# Minibinder mutations on the sheet face of ribosomal protein bS6

The binder covers a β-sheet face of bacterial small ribosomal subunit protein bS6, where hydrophobic side chains lie among charged ones, with loops at the edges. It is a 73-residue minibinder that meets this surface with its first and third helices. The structures and binding effects described here are all computed estimates, and none has been measured.

Target sequence: MPKLKNKKTIKKVAKVEAQPIELRGYDAVVIVSSKVKSEKRLEVIEGIKKVIEKLGGKLNKTDEMGLRDLAYTIAGEQSGWYAGLEVVLNPLTCAKFEESLKQNKNILRHLLIKK

Starting binder sequence: NEEEENEALIEMFLALLERRERQATSPEERAIIRRFIASARSLYRPGMTEEELRREMQERFERVEDLLAELEQ

Co-folded model of the target and the binder:
Amino acid sequence: MPKLKNKKTIKKVAKVEAQPIELRGYDAVVIVSSKVKSEKRLEVIEGIKKVIEKLGGKLNKTDEMGLRDLAYTIAGEQSGWYAGLEVVLNPLTCAKFEESLKQNKNILRHLLIKK
Amino acid sequence: NEEEENEALIEMFLALLERRERQATSPEERAIIRRFIASARSLYRPGMTEEELRREMQERFERVEDLLAELEQ
């Protein structure tokens, strides 16, 4: 390891930092396609949970918020099933989690907010 | 259409705030959250991108949490 210089060393990132992984809480809302039958909707949430776990996080809570009219038709659908999620993730994996939601055919839209 | 996407985002943000309101344990907390619910649609301005709106939503939510934390002092 090269010896650290004062302010310039910070710019070089010569300090090798082995920091603990800091998990952070997130609130999310997802809209599940109304084409997913009611008995299959929790399977969609289980799939989301598995992605979260693969990223080293945890799905702490799912709040079913019910079927709601959409402000605009999305993919030919006038309604969607809303679910609120409490998620714990490493912030470095947050973008990968959001990308997985965007690519999930059963999820029309999502919103993710850091706590 | 960007305007339609932003309308969908606002509805999701309102749903998130409504959920937070139900989790509140005091009338003071609920009052704070209700004020943000009442003003949430003002986050959107014509010409805003989805990314800009999401950023404004994040900042507004952080403001809510900051005010709630002050109540617990």

Mutations always refer to the binder. Each mutant is built on and compared with the working design, the best one so far.

## M12L/F61Y

The M12L/F61Y mutant is predicted to hold the target more strongly than the starting design. In helix 1, leucine keeps methionine's contacts with target V29, I31 and R109 through L111. In helix 3, tyrosine stays against target I113 and adds a hydrogen bond to target D27, which phenylalanine cannot make. That bond plausibly helps, though the mutations are not separated here. This becomes the working design.

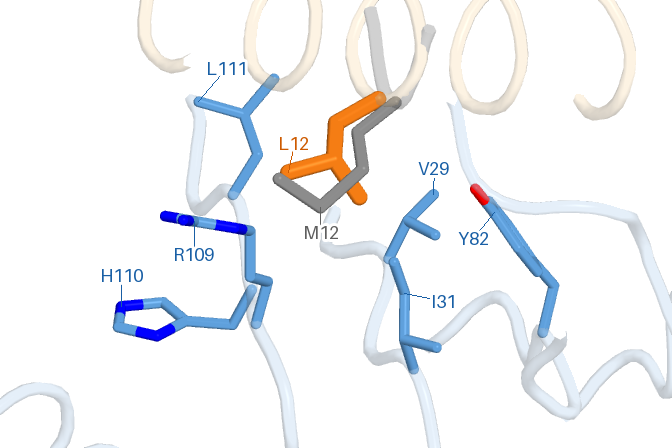
M12L beside target V29, I31 and L111, with the old side chain gray, the new one orange and target residues blue. Each close-up shows one of several predicted models, with close polar atoms joined by dashes; some don't hold up in repeat predictions, and the text doesn't count them.

## L16Y/Q58N/Y61D

The predicted outcome for L16Y/Q58N/Y61D is a wash. Binder Y16 gives up target A28 and L111 but hydrogen-bonds to target K115, and binder N58 still bonds to the target backbone. Binder D61 trades the bond to target D27 for a salt bridge with K115. Gains and losses may cancel, and the working design stands.

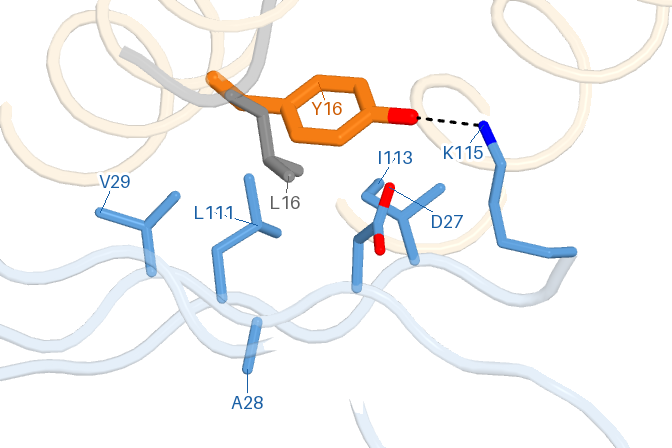
L16Y with target D27, V29, I113 and K115.

## L16M/R19I

By the model's reckoning, L16M/R19I is a stronger binder than the working design. Methionine retains leucine's contacts in the middle of the sheet. Isoleucine abandons arginine's salt bridges to target D27, D63 and E86 but still lies against D63 and M65, while binder R20 takes over the pairing with D27. A compact nonpolar group may suit the spot beside target M65. Both mutations are carried forward.

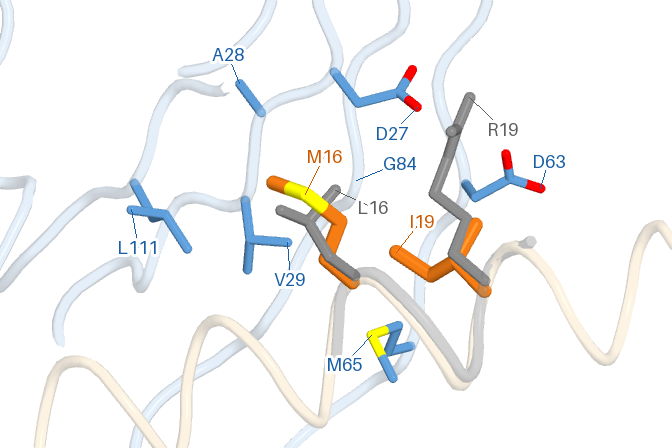
L16M and R19I with target D27, V29, D63 and M65.

## E7K/E11R

Adding E7K/E11R leaves the predicted grip about the same. Binder K7 loses glutamate's hydrogen bond and packing with target Y72, while binder R11 reaches the backbone of target D69 and L70. One exposed polar contact seems to replace another, and neither mutation is kept.

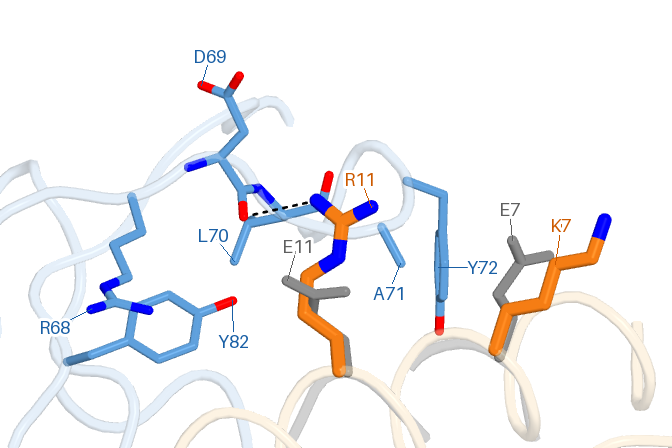
E11R and E7K near target D69, L70, A71 and Y72.

## E4Y/A15P

Against the working design, E4Y/A15P is predicted to be far worse. Binder Y4 only grazes target Y72, and binder P15 loses alanine's contact with target V29. Proline also lacks the amide hydrogen that a helix needs, so distortion in the middle of helix 1 is the likelier cause. The pair is dropped.

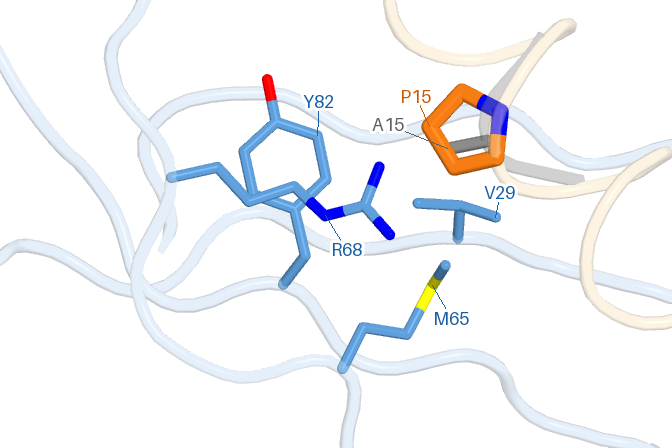
A15P with target V29, M65 and Y82.

## Q23N/Y61L

In Q23N/Y61L, the modelled interaction is weakened. Binder N23 keeps the hydrogen bond to target D63 and adds one to target K61. Binder L61 still meets target I113 but no longer reaches D27, which makes it the more obvious suspect. Neither is kept.

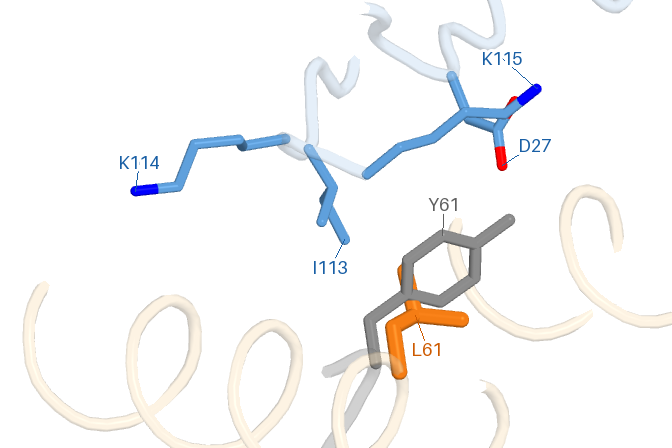
Y61L with target D27 and I113.

## E7H/Y61F

With E7H/Y61F, the binder's predicted hold is weaker. Histidine preserves both the hydrogen bond and the packing with target Y72. Phenylalanine still lies against target D27 and I113 but cannot bond to D27. This points to the value of the tyrosine hydroxyl without isolating it, and the working design retains binder E7 and Y61.

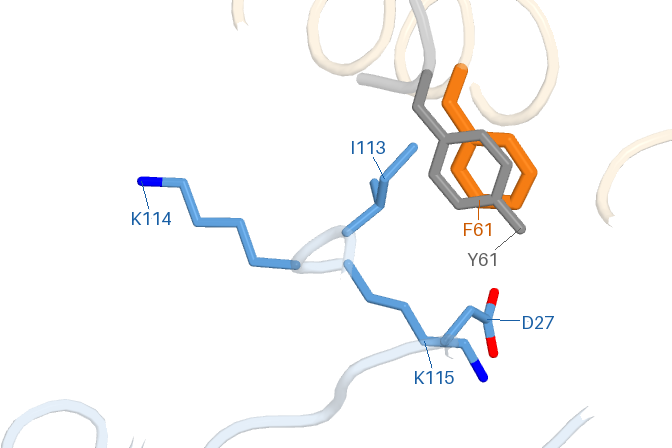
Y61F with target D27 and I113.

## E4M/Q58M

For E4M/Q58M, the computed result is neither gain nor loss. Binder M4 rests on target Y72 as glutamate does. Binder M58 loses the hydrogen bond to the backbone of target K114 and only brushes I113, so that bond appears dispensable here. The working design is unchanged.

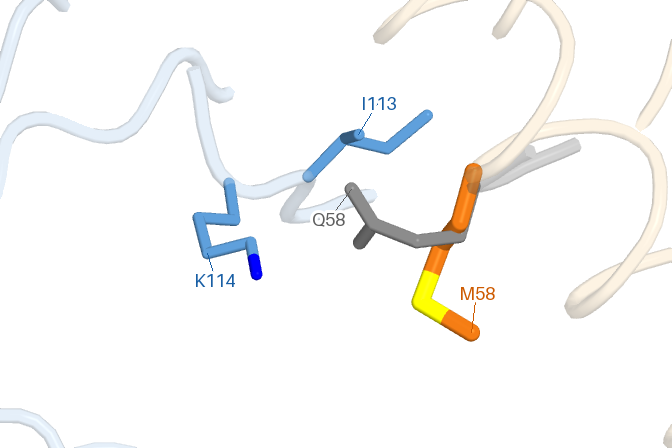
Q58M near target I113 and K114.

## E5L/L12K

The model makes E5L/L12K a weaker binder than the working design. Leucine at binder position 5 forfeits the salt bridge with target R109. Binder K12 bonds to the backbone of target H110 but loses V29, and it brings a charge next to target I31 and L111, where shedding water is probably costly. Both are discarded.

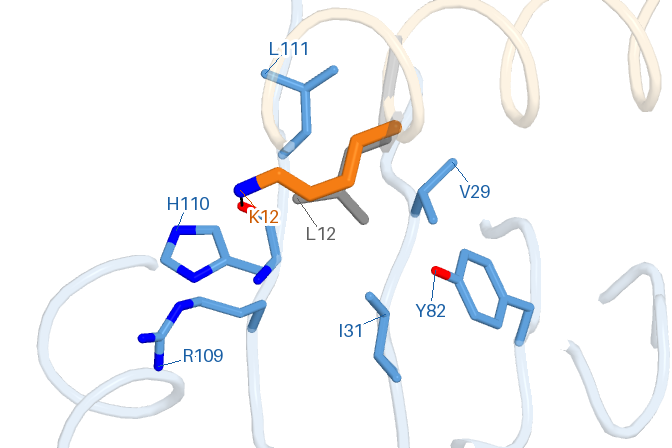
L12K with target V29, I31, H110 and L111.

## E4D/A15E/Y61L

Introducing E4D/A15E/Y61L is predicted to loosen the grip greatly. Binder D4 falls away from target Y72, and binder L61 again misses target D27. Binder E15 gains a salt bridge with target R68 but loses V29, and its charge may sit poorly against target M65 and Y82. The blame cannot be divided, and none is kept.

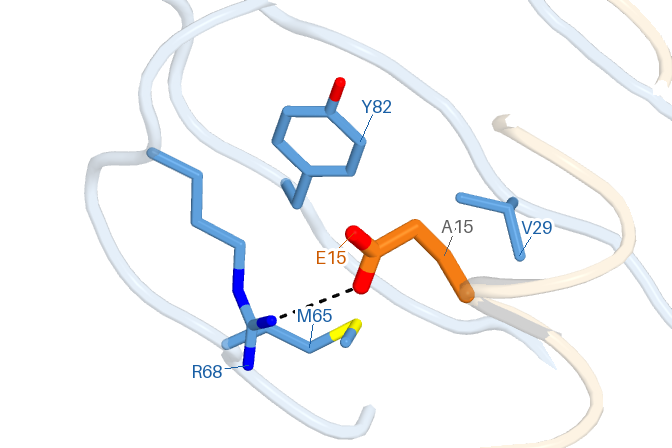
A15E with target V29, M65, R68 and Y82.

## E7P/L12M/I19A

E7P/L12M/I19A comes out worse than the working design in the prediction. Binder P7 loses target Y72 and may disturb helix 1, while binder A19 is too short to reach target M65. Binder M12 covers all that leucine covers, plus target R109, so its contacts do not explain the loss. The mutant is set aside.

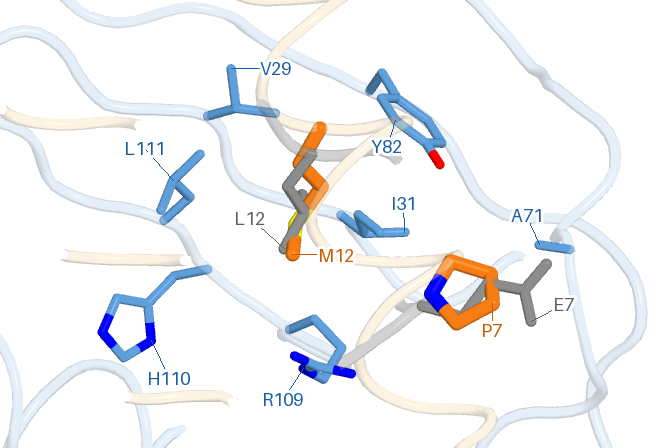
L12M and E7P near target V29, I31, A71 and L111.

## A15K/Q23F

In A15K/Q23F, the interaction is again modelled as weaker. Binder K15 loses target V29 and puts a positive charge beside target R68, whose salt bridge with binder E18 disappears. Binder F23 cannot hydrogen-bond to target D63. With either charge at binder position 15 faring badly, that site may simply need a small residue. Neither mutation is kept.

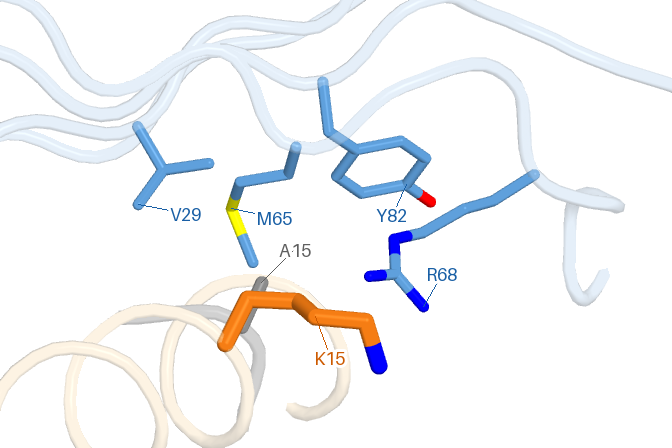
A15K with target V29, M65, R68 and Y82.

## F13M/Q58I

The predicted hold of F13M/Q58I is much weaker. Phenylalanine's packing against target L111 and I113 shrinks to a glancing touch on L111. Binder I58 meets target I113 but loses the backbone bond to K114. Since Q58M loses that bond without evident cost, its absence is not a sufficient explanation. The pair is rejected.

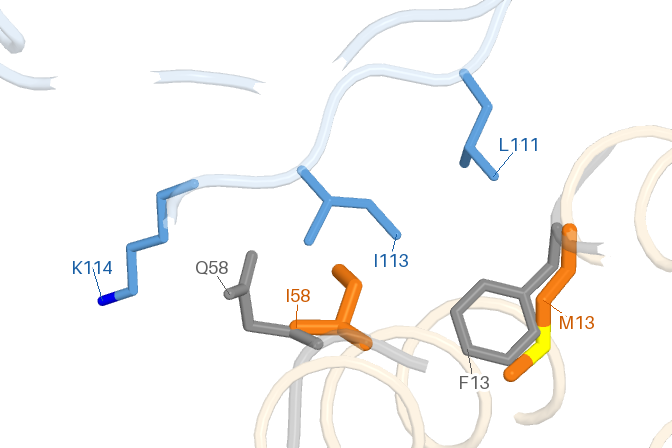
Q58I and F13M with target L111, I113 and K114.

## F13M/I19M

F13M/I19M is predicted to break even with the working design, which stays. Binder M13 again makes only light contact with target L111 and I113, while binder M19 exchanges target M65 for D27 and G84. Unless M19 compensates, F13M is tolerable, which shifts suspicion for the previous loss toward Q58I, a β-branched residue in a helix, or toward that combination.

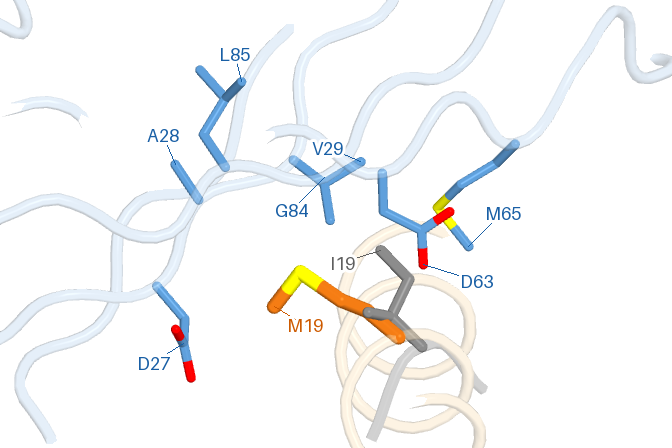
I19M with target D27, D63, M65 and G84.

## L12Y/Y61E

By the model's estimate, L12Y/Y61E binds less well than the working design. Binder Y12 loses target V29 and H110, perhaps because the ring fits poorly. Binder E61 replaces the hydrogen bond to target D27 with a like charge nearby, and lacks the salt bridge to target K115 that aspartate makes. Neither is adopted.

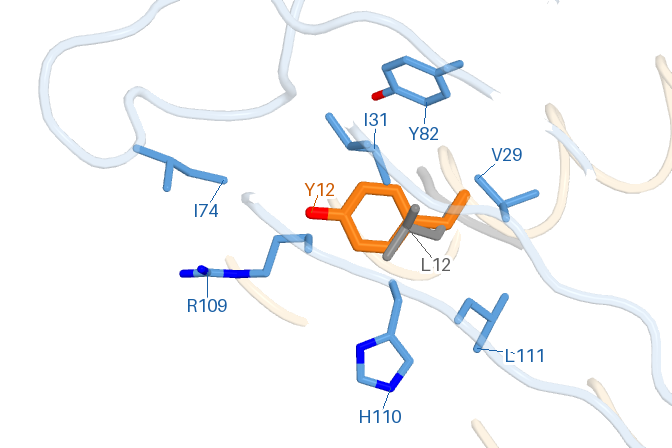
L12Y with target V29, I31, R109 and L111.

## E7F/A8I/E65L

Adding E7F/A8I/E65L improves the predicted grip. Binder F7 lies against target Y72 without the former hydrogen bond, and binder I8 keeps target R109 while extending to I74. In helix 3, binder L65 stays against target K115 and removes a negative charge near target D27. Wider nonpolar contact and less repulsion could both contribute. All three enter the working design.

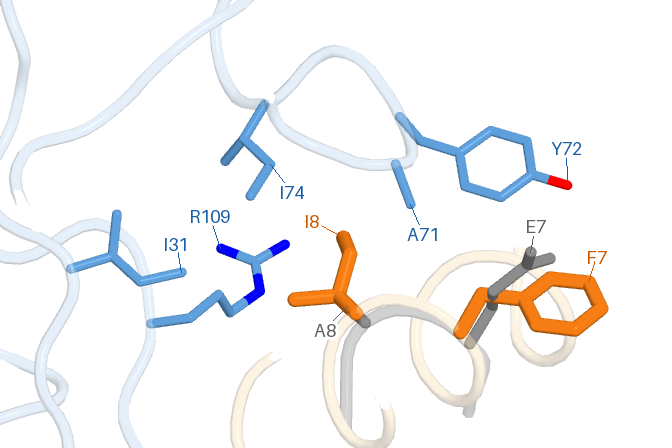
A8I and E7F with target Y72, I74 and R109.

## E11Y/R20I/R54E

In E11Y/R20I/R54E, the predicted interaction is preserved. Binder Y11 settles against target L70 and A71, where glutamate makes little contact. Binder I20 loses both the salt bridge to target D27 and the repulsion from K115, and binder E54 gives up only faint contacts. These changes may offset one another, and none is carried forward.

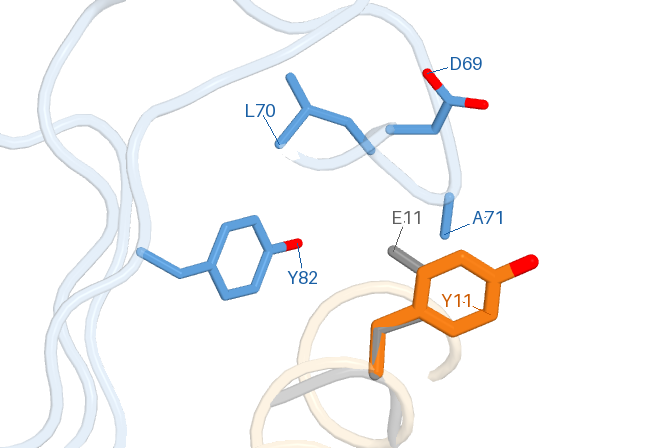
E11Y with target L70 and A71.

## The resulting design

The best design overall is the E7F/A8I/E65L mutant, which also carries M12L/F61Y and L16M/R19I. It is predicted to bind far better than the starting design, with a confidently modelled interface.

Final binder sequence: NEEEENFILIELFLAMLEIRERQATSPEERAIIRRFIASARSLYRPGMTEEELRREMQERYERVLDLLAELEQ

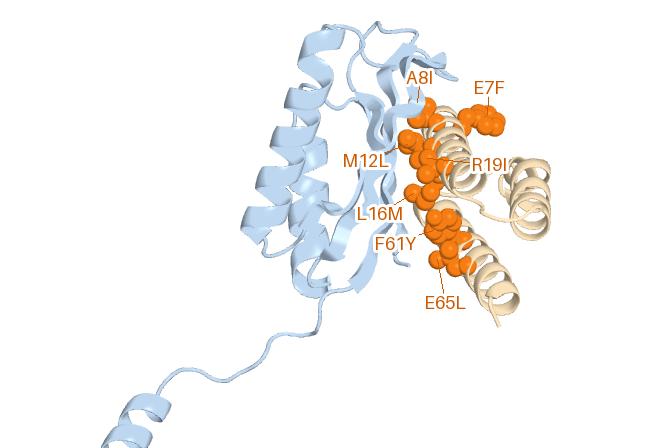
The final complex, with the target pale blue, the binder pale orange and side chains that differ from the start as orange spheres.

## What this target wants from a binder

The predictions favor nonpolar cover for target V29, I31, L111 and I113, supplied by binder L12, F13 and M16. Binder position 15, against target V29, M65 and Y82, does best as alanine, and position 19 accepts isoleucine or methionine. Near the target loop bearing Y72 and I74, the favored pair is binder F7 and I8. Because mutations are always tested together, these preferences are inferences.

Target D27 appears to want a hydrogen-bond donor without a negative charge close by, which binder Y61 and L65 provide. Aspartate at binder position 61 breaks even in one combination, where it pairs with target K115. The best design also keeps salt bridges from binder E5 and E18 to target R109 and R68. Binder positions 4, 11, 20 and 54 seem more permissive.

The predictions argue against proline in helix 1, charged residues at binder position 15, lysine or tyrosine at 12, isoleucine at 58, and leucine, phenylalanine or glutamate at 61. They also suggest that a new hydrogen bond or salt bridge seldom pays when it comes with a poorer fit on the hydrophobic center of the sheet.